Side-chain swaps in a nanobody against an Rrf2 family regulator

The target was an Rrf2 family transcriptional regulator from a candidate division Zixibacteria bacterium: MQISRKADYALRAITFLVNQPENKRSSISEIAESEGIPRDFLAKILKELCRTGFLKSFQGVTGGYQLAKDKSQISFLNVIEAMQGEVKVNMCVDDNGGCQCNHRISCTMLPFWKKIQKNVVRDLSEVTFDDPKFIRK

The starting binder was a nanobody, numbered sequentially along its chain: QVQLVESGGGLVQPGGSLRLSCVDSRSDVEVLRSNWYRQAPGKERELVAALFQYGKTKYADSVKGRFTISRDNAKNTVYLQMRDLKPEDTAVYYCNLLLRNPPLPPPWGQGTQVTVSS

Structure prediction before any mutation:
């Protein structure tokens, strides 16, 4: 499993916005320069984050982006899955056609992969943007 | 769609106790975290307590040791047990849930008023 560039940049964009004053509308250029994200790619990511309810956008010369949710309502898991789909550590834990080997019924590795999968998902769900570590810029 | 109903508030003397309830009418939705917030007049809504799916808890410093968050999955109900209440705990209390893959954030409910008067 790998966190995609899209998901990584989405997490960076949200981290930037968490560190802004609550009423500030941050421009795409501001976010791109601060987080080192190519502007054209960031535009697509911000549009998707608005569509999925993490951000709200404002038009015009005083426009920009703000969080649409309280930072306690946003987890790493939510953002990653919004950008790249359900988190799976490998094919064995994918219920929709997962294991490709001939040992599915008696597979001795599957219980270990399911435990690892559960722990990864749990850890990602417990990282939320109200953690003080995100505020210490 | 999302129907969160807070209850259990009321008028209480300092040092008293209340138990707030939050009922979620949705079943079979994976809940990653349950939150209680409060909002005093003229102030921003603030997080008071959180309960993560697997039992980790988080409390505002002002309520640690006095408030306990818990959940009854059979009743789809989140509780906030408040003890040793103080006048500064006076606020409207709201619950909210952090869901896995929500289509939109749930709206805030009406909340439940807690008033602590000397």
């Amino acid at each position: 499993m790998q966190i995609s560039r899209k998901a990584d940049y989405a997490l960076r964009a949200i981290t930037f916005l968490v560190n802004q004053p609550e009423n500030k509308r941050s421009s795409i250029s501001e976010i791109a320069e601060s987080e080192g994200i190519p502007r054209d790619f960031l535009a697509k990511i911000l549009k998707e984050l608005c569509r999925t309810g993490f951000l709200k956008s404002f038009q015009g010369v005083t426009g920009g982006y703000q969080l649409a949710k309280d930072k306690s309502q946003i987890s790493f898991l939510n953002v990653i899955e919004a950008m790249q789909g359900e988190v799976k550590v490998n094919m064995c834990v994918d219920d929709n056609g997962g294991c490709q080997c001939n040992h599915r019924i008696s597979c001795t590795m599957l219980p270990f992969w399911k435990k690892i999968q559960k722990n990864v998902v749990r850890d990602l769900s417990e990282v939320t943007f109200d953690d003080p570590k995100f505020i210490r810029k | 769609q999302v129907q969160l109903v807070e209850s259990g508030g009321g008028l209480v003397q300092p040092g008293g106790s209340l138990r707030l309830s939050c009922v979620d009418s949705r079943s079979d939705v994976e809940v990653l975290r349950s939150n209680w917030y409060r909002q005093a007049p003229g102030k921003e809504r603030e997080l008071v307590a959180a309960l993560f799916q697997y039992g980790k808890t988080k409390y505002a410093d002002s309520v640690k040791g006095r408030f306990t968050i818990s959940r009854d999955n059979a009743k789809n109900t989140v509780y906030l047990q408040m003890r040793d209440l103080k006048p500064e705990d006076t606020a409207v209390y709201y619950c909210n849930l952090l869901l896995r893959n929500p289509p939109l954030p749930p709206p805030w409910g009406q909340g439940t008023q807690v008033t602590v008067s000397s």

All structures and outcomes here were predicted by computation, and none was measured in an experiment.

Round 1. With Y54I and P102I present, the binder's predicted hold on the target loosened sharply. In the reference, the best design so far, Tyr54 of CDR2 lay against the target's Arg122, while Pro102 of CDR3 only grazed the target's Lys69 and Asn78. The variant could not be placed with confidence. Losing a flat ring beside arginine, or a proline that stiffened the loop, could each have been responsible.

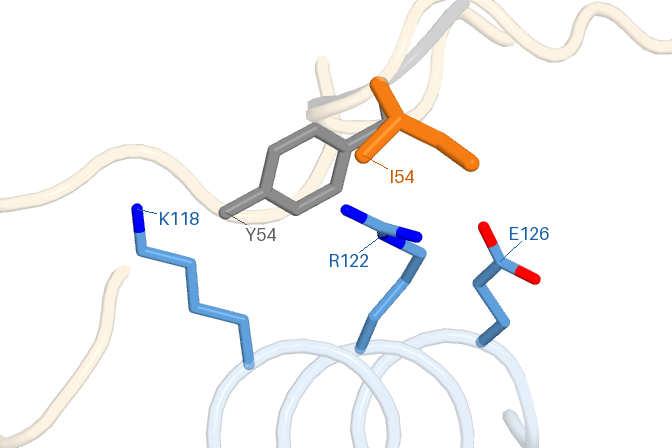
Y54I near the target's Lys118, Arg122 and Glu126, with the old side chain gray, the new one orange and target residues blue. These views use one predicted model apiece and draw its polar contacts as dashes; the text counts only contacts that most of the models share.

Round 2. Applied to the reference, F52Y and Y54N strongly disfavored predicted binding. In CDR2, Phe52 had rested on the target's Glu126, and Tyr54 on its Arg122. One swap merely added a hydroxyl, while the other traded a broad ring for a small amide. With no reliable pose, their effects could not be separated.

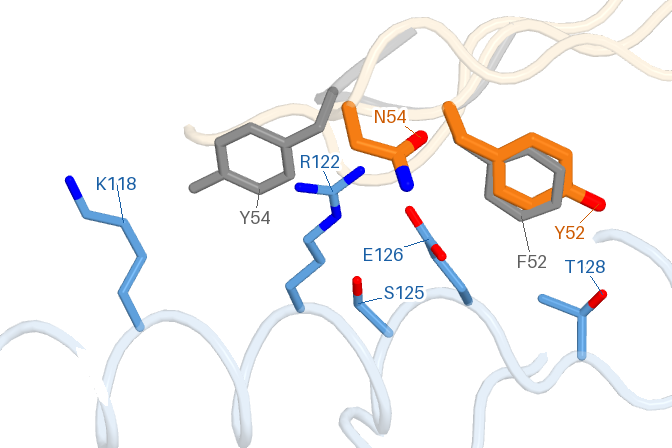
F52Y and Y54N, laid onto the earlier pose, near the target's Arg122 and Glu126.

Round 3. Carrying F52E and Y54E, the binder was expected to bind the target far less readily. No trustworthy placement emerged. Glutamate at 54 might have paired with the target's Arg122, but glutamate at 52 would have faced the like charge of its Glu126, and both aromatic surfaces were gone.

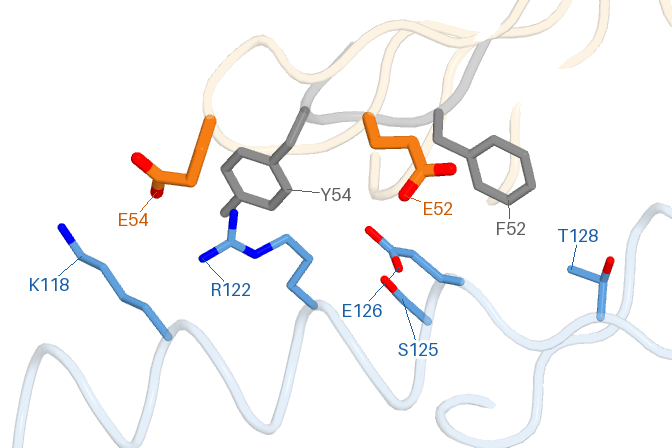
F52E and Y54E near the target's Arg122 and Glu126.

Round 4. Once R33W and R100M were in place, the modelled grip weakened greatly. Arg33 of CDR1 had touched the target's Ser72, hydrogen-bonded to Thr128 and formed a salt bridge with Asp130. Arg100 of CDR3 had lain on the target's Leu77 and paired with Glu81 and Glu86. Neither replacement could balance those acids, which may explain why the position of the binder became uncertain.

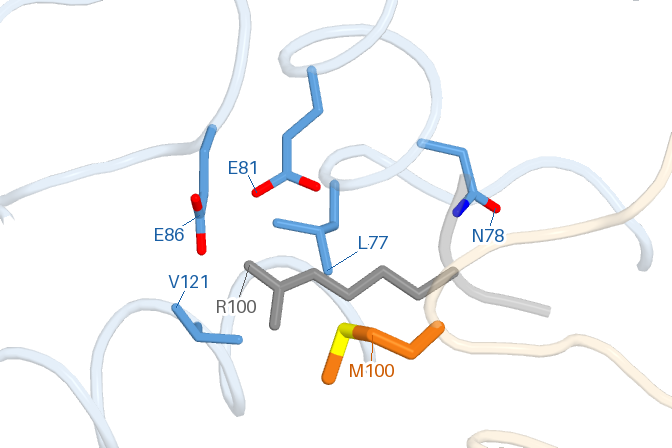
R100M near the target's Leu77, Glu81 and Glu86.

Round 5. Made on the reference, L32Q and N96Y weighed heavily against predicted binding. Leu32 of CDR1 had nestled against the target's Leu77 and Ser125, and Asn96 of CDR3 had hydrogen-bonded to its Gln73. Glutamine made the first site more polar and tyrosine made the second much bulkier. Without a dependable pose, neither could be singled out.

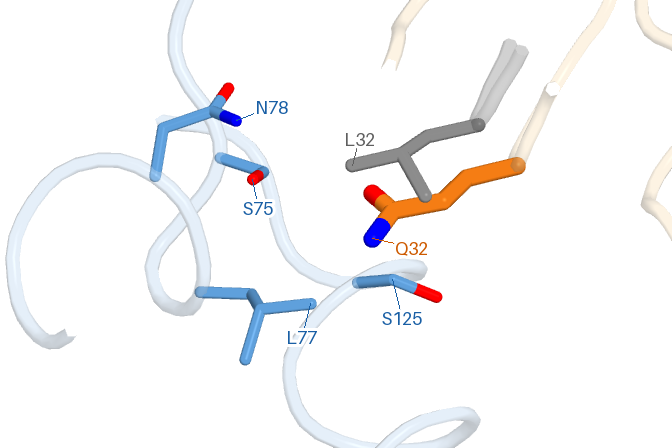
L32Q near the target's Leu77 and Ser125.

Round 6. With L98Y and P105A, the binder was predicted to engage the target much less readily. In CDR3, Leu98 had leaned on the target's Gln73, and Pro105 on its Lys69. The variant found no convincing arrangement. Tyrosine may have been too large for the space, or alanine may have left the loop too flexible.

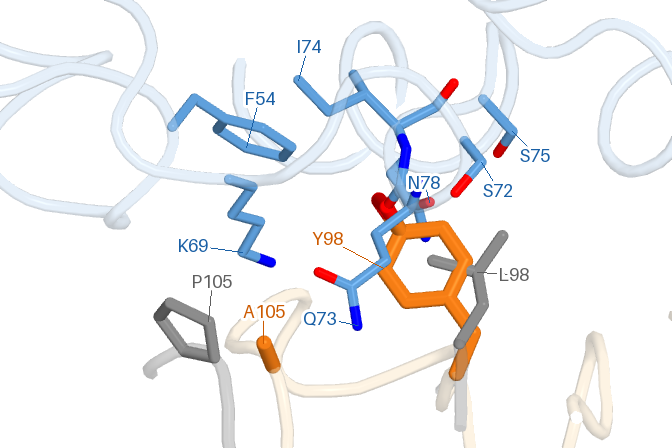
L98Y and P105A near the target's Lys69 and Gln73.

Round 7. Given R33K and L98R, the computed hold slackened severely. Again the binder could not be located reliably. Lysine kept the charge that Arg33 had offered the target's Asp130, but lacked the broad guanidinium group that also reached Thr128. Arginine at 98 brought a long, charged chain where leucine had met the target's Gln73. Either might have upset the fit.

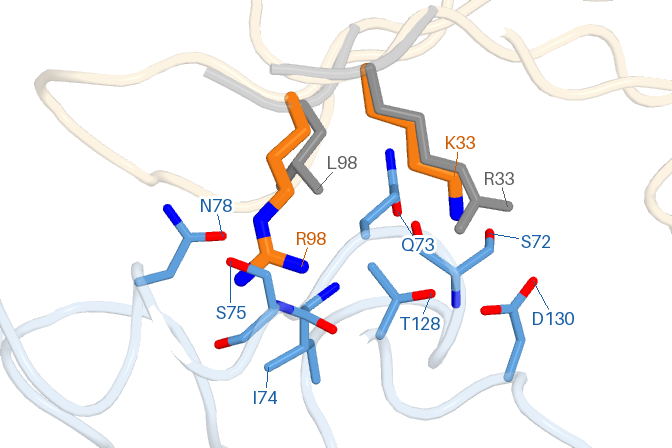
R33K and L98R, laid onto the earlier pose, near the target's Gln73, Thr128 and Asp130.

Round 8. Introduced into the reference, V29I and P106W favored predicted binding. Position 29 in CDR1 made no lasting target contact as valine or isoleucine. Pro106 in CDR3 had made none either, whereas Trp106 brushed the target's Lys69 and Gln73, and the neighboring binder residue Pro105 lost its contact with Lys69. Such faint changes did not explain the gain. Both swaps were carried forward in the new reference.

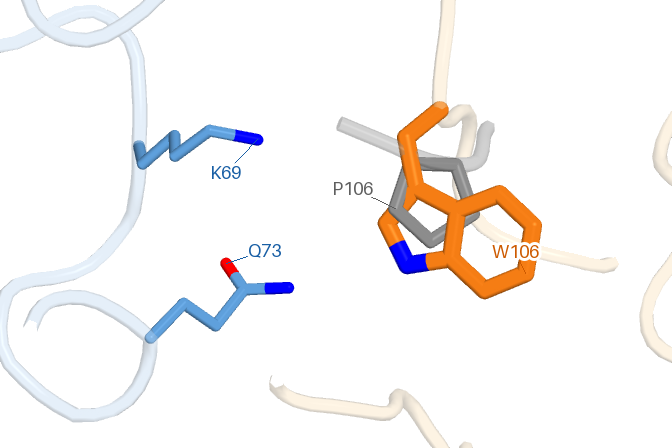
P106W near the target's Lys69 and Gln73.

Round 9. Bearing I29E and F52G, the binder was expected to attach far less readily. Ile29 had had no steady partner on the target, while Phe52 had covered its Glu126. No credible pose remained. Removing that ring entirely was a plausible cause, although the new charge at 29 could also have mattered.

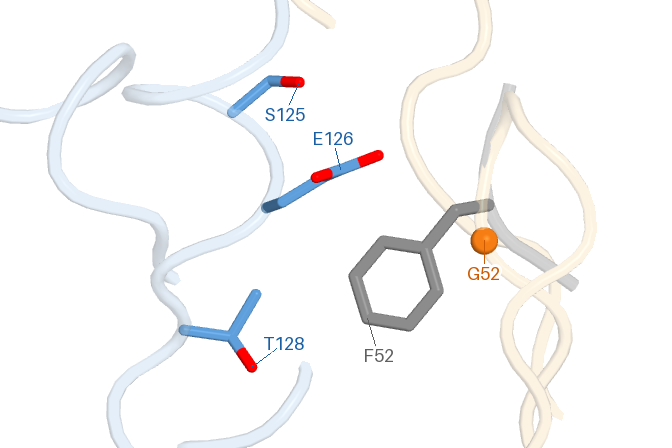
F52G near the target's Ser125, Glu126 and Thr128.

Round 10. With L32Q and L104R present, the predicted hold tightened. Gln32 kept leucine's contact with the target's Ser125 but gave up Leu77. In CDR3, Leu104 had rested on the target's Gly53; Arg104 kept that contact, lay along Arg51 and hydrogen-bonded to its backbone. The binder's Pro102 also settled against the target's Lys69. Arginine's reach to a backbone carbonyl may have helped, though neither swap was tested alone. Both entered the reference. Glutamine at 32 was evidently tolerable here, casting suspicion on N96Y in round 5.

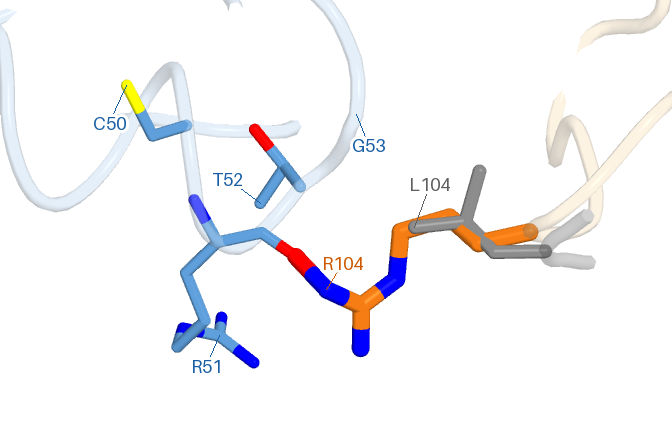
L104R near the target's Arg51 and Gly53.

Round 11. Applied to this reference, R33D and R104M strongly disfavored computed binding. The variant had no dependable pose. Aspartate put a negative charge where Arg33 had bonded to the target's Thr128 and Asp130, inviting repulsion. Methionine's side chain could not donate the hydrogen bond that Arg104 had made to the backbone of the target's Arg51.

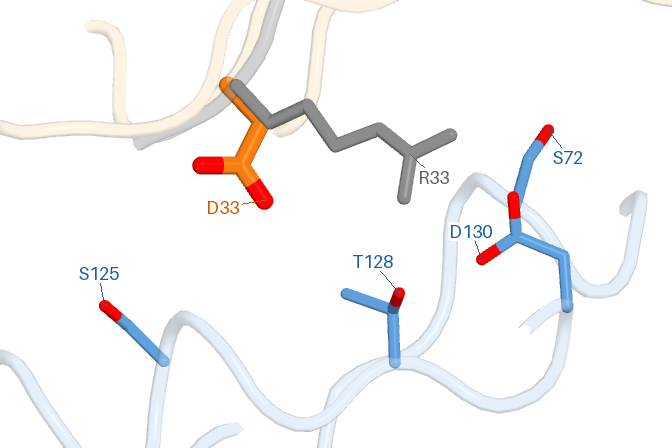
R33D, laid onto the earlier pose, near the target's Thr128 and Asp130.

Round 12. Carrying R33F and W106Y, the binder was predicted to bind much less readily. Phe33 lay against the target's Gln73 and Thr128, without arginine's hydrogen bond or its salt bridge to Asp130. Tyr106 lost tryptophan's light touch on the target's Lys69 and Gln73. The pose shifted: the binder's Gln32 gained hydrogen bonds to the target's Ser75 and Asn78, and its Asn35 to Gln73, while its Asn35 and Tyr37 let go of the target's Ser72. The new bonds apparently could not replace the old ones.

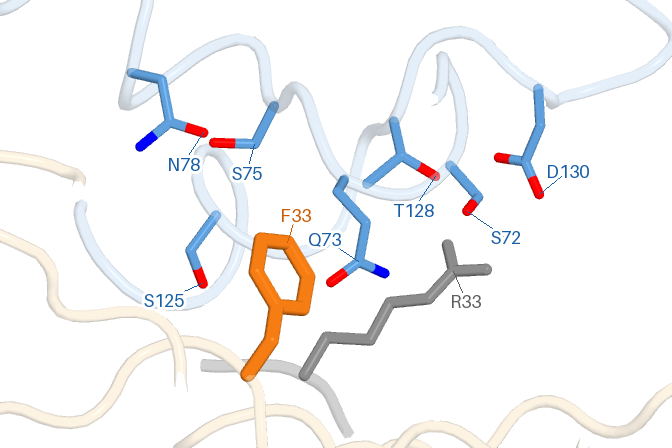
R33F near the target's Gln73, Thr128 and Asp130.

Round 13. Once Q32L and R104P were in place, the modelled grip loosened. Leu32 regained the target's Leu77 alongside Ser125, but Pro104 made no steady contact, giving up the target's Arg51 and Gly53. The binder's Pro102 also left the target's Lys69, and its Asn35 lost a hydrogen bond to the backbone of Ser72. Restored packing at 32 seemingly did not offset these losses.

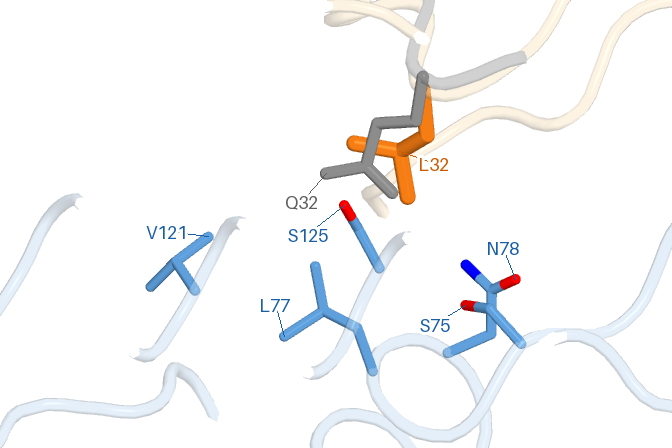
Q32L near the target's Leu77 and Ser125.

Round 14. Made on the reference, F52R and W106K weighed heavily against predicted binding. No reliable placement was found, even though arginine offered an opposite charge to the target's Glu126, where Phe52 had rested. The ring's shape may have mattered more than charge. Lys106 also brought a positive charge where tryptophan had grazed the target's Lys69.

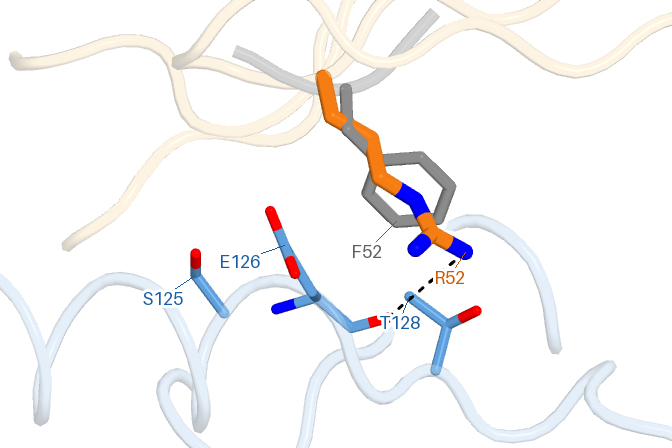
F52R near the target's Ser125, Glu126 and Thr128.

Round 15. With F52N and L97V, the binder was expected to engage the target far less readily. Asn52 replaced phenylalanine's packing on the target's Glu126 with a hydrogen bond. In CDR3, Leu97 had skimmed the target's Gln73, and Val97 bonded to it through the backbone. The binder's Tyr37 and Asn96 gained hydrogen bonds to the target's Asp130 and Ser72, respectively, while its Asn35 lost Ser72 and its Tyr54 lost Lys118. Added polar bonds seemed a poor exchange for aromatic packing.

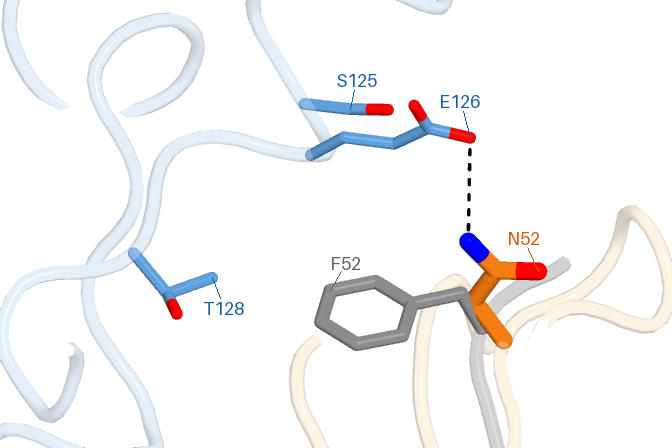
F52N near the target's Ser125, Glu126 and Thr128.

Round 16. Given F52H and R104N, the computed hold weakened greatly. His52 still rested on the target's Glu126, but the shorter Asn104 only brushed its Arg51, Thr52 and Gly53, without arginine's backbone hydrogen bond. The binder's Asn96 also lost the target's Gln73, and its Asn35 lost Ser72. The damage thus extended beyond the swapped sites and could not be assigned to either.

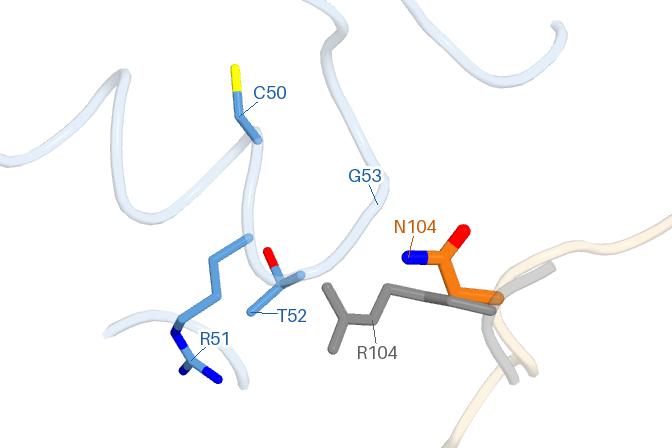
R104N near the target's Arg51, Thr52 and Gly53.

Round 17. Introduced into the reference, Y54D and R100K strongly disfavored predicted binding. Tyr54 had lain against the target's Lys118 and Arg122. Arg100 had rested on the target's Leu77, made a backbone hydrogen bond to Asn78 and paired with Glu81 and Glu86. Both replacements carried suitable charges, yet no convincing pose emerged, suggesting that shape mattered at one or both sites.

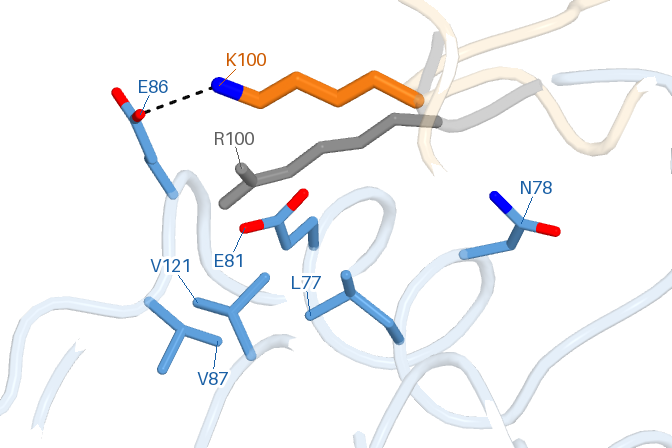
R100K near the target's Leu77, Glu81 and Glu86.

The best design was the reference from round 10, carrying V29I, L32Q, L104R and P106W. It was predicted to bind far better than the start, with moderate confidence in its interface: QVQLVESGGGLVQPGGSLRLSCVDSRSDIEVQRSNWYRQAPGKERELVAALFQYGKTKYADSVKGRFTISRDNAKNTVYLQMRDLKPEDTAVYYCNLLLRNPPRPWPWGQGTQVTVSS

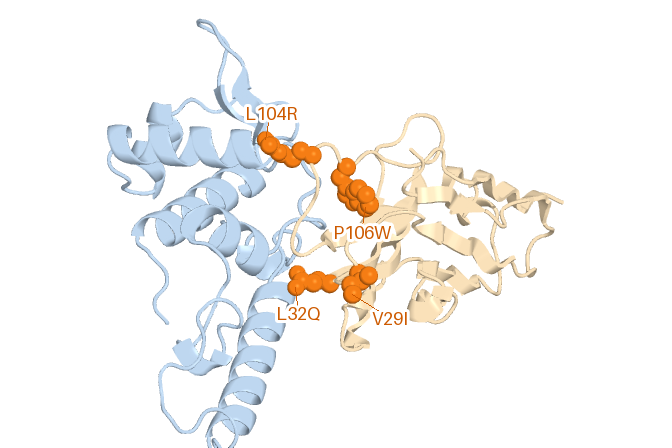
The final complex, with the target pale blue, the binder pale orange and side chains that differ from the start as orange spheres.

What did this target want? Because every swap came paired with another, the preferences at single positions remained inferences. The predictions favored arginine at binder positions 33 and 100, facing the target's Asp130 and its Glu81 and Glu86, with the binder's Lys58 also pairing with Asp130. They favored arginine at 104, long enough to reach the backbone of the target's Arg51, and the rings of Phe52 and Tyr54, lying on the target's Glu126 and on its Lys118 and Arg122.

In the middle of the interface, the favored design kept Leu98 against the target's Gln73, Ile74, Ser75 and Thr128. The binder's Asn35, Tyr37 and Asn96 supplied hydrogen bonds to the target's Ser72 and Gln73, and the backbone at 99 and 100 bonded to its Asn78. Binder Pro102 rested on the target's Phe54 and Lys69, while position 32 accepted leucine or glutamine.

The predictions argued against replacing the binder's aromatic rings at 52 and 54, even with complementary charges, against substituting lysine for its key arginines, and against adding bulk at 96 or 98. Both gains came from pairs of swaps that changed the edge of the interface and left those central residues in place.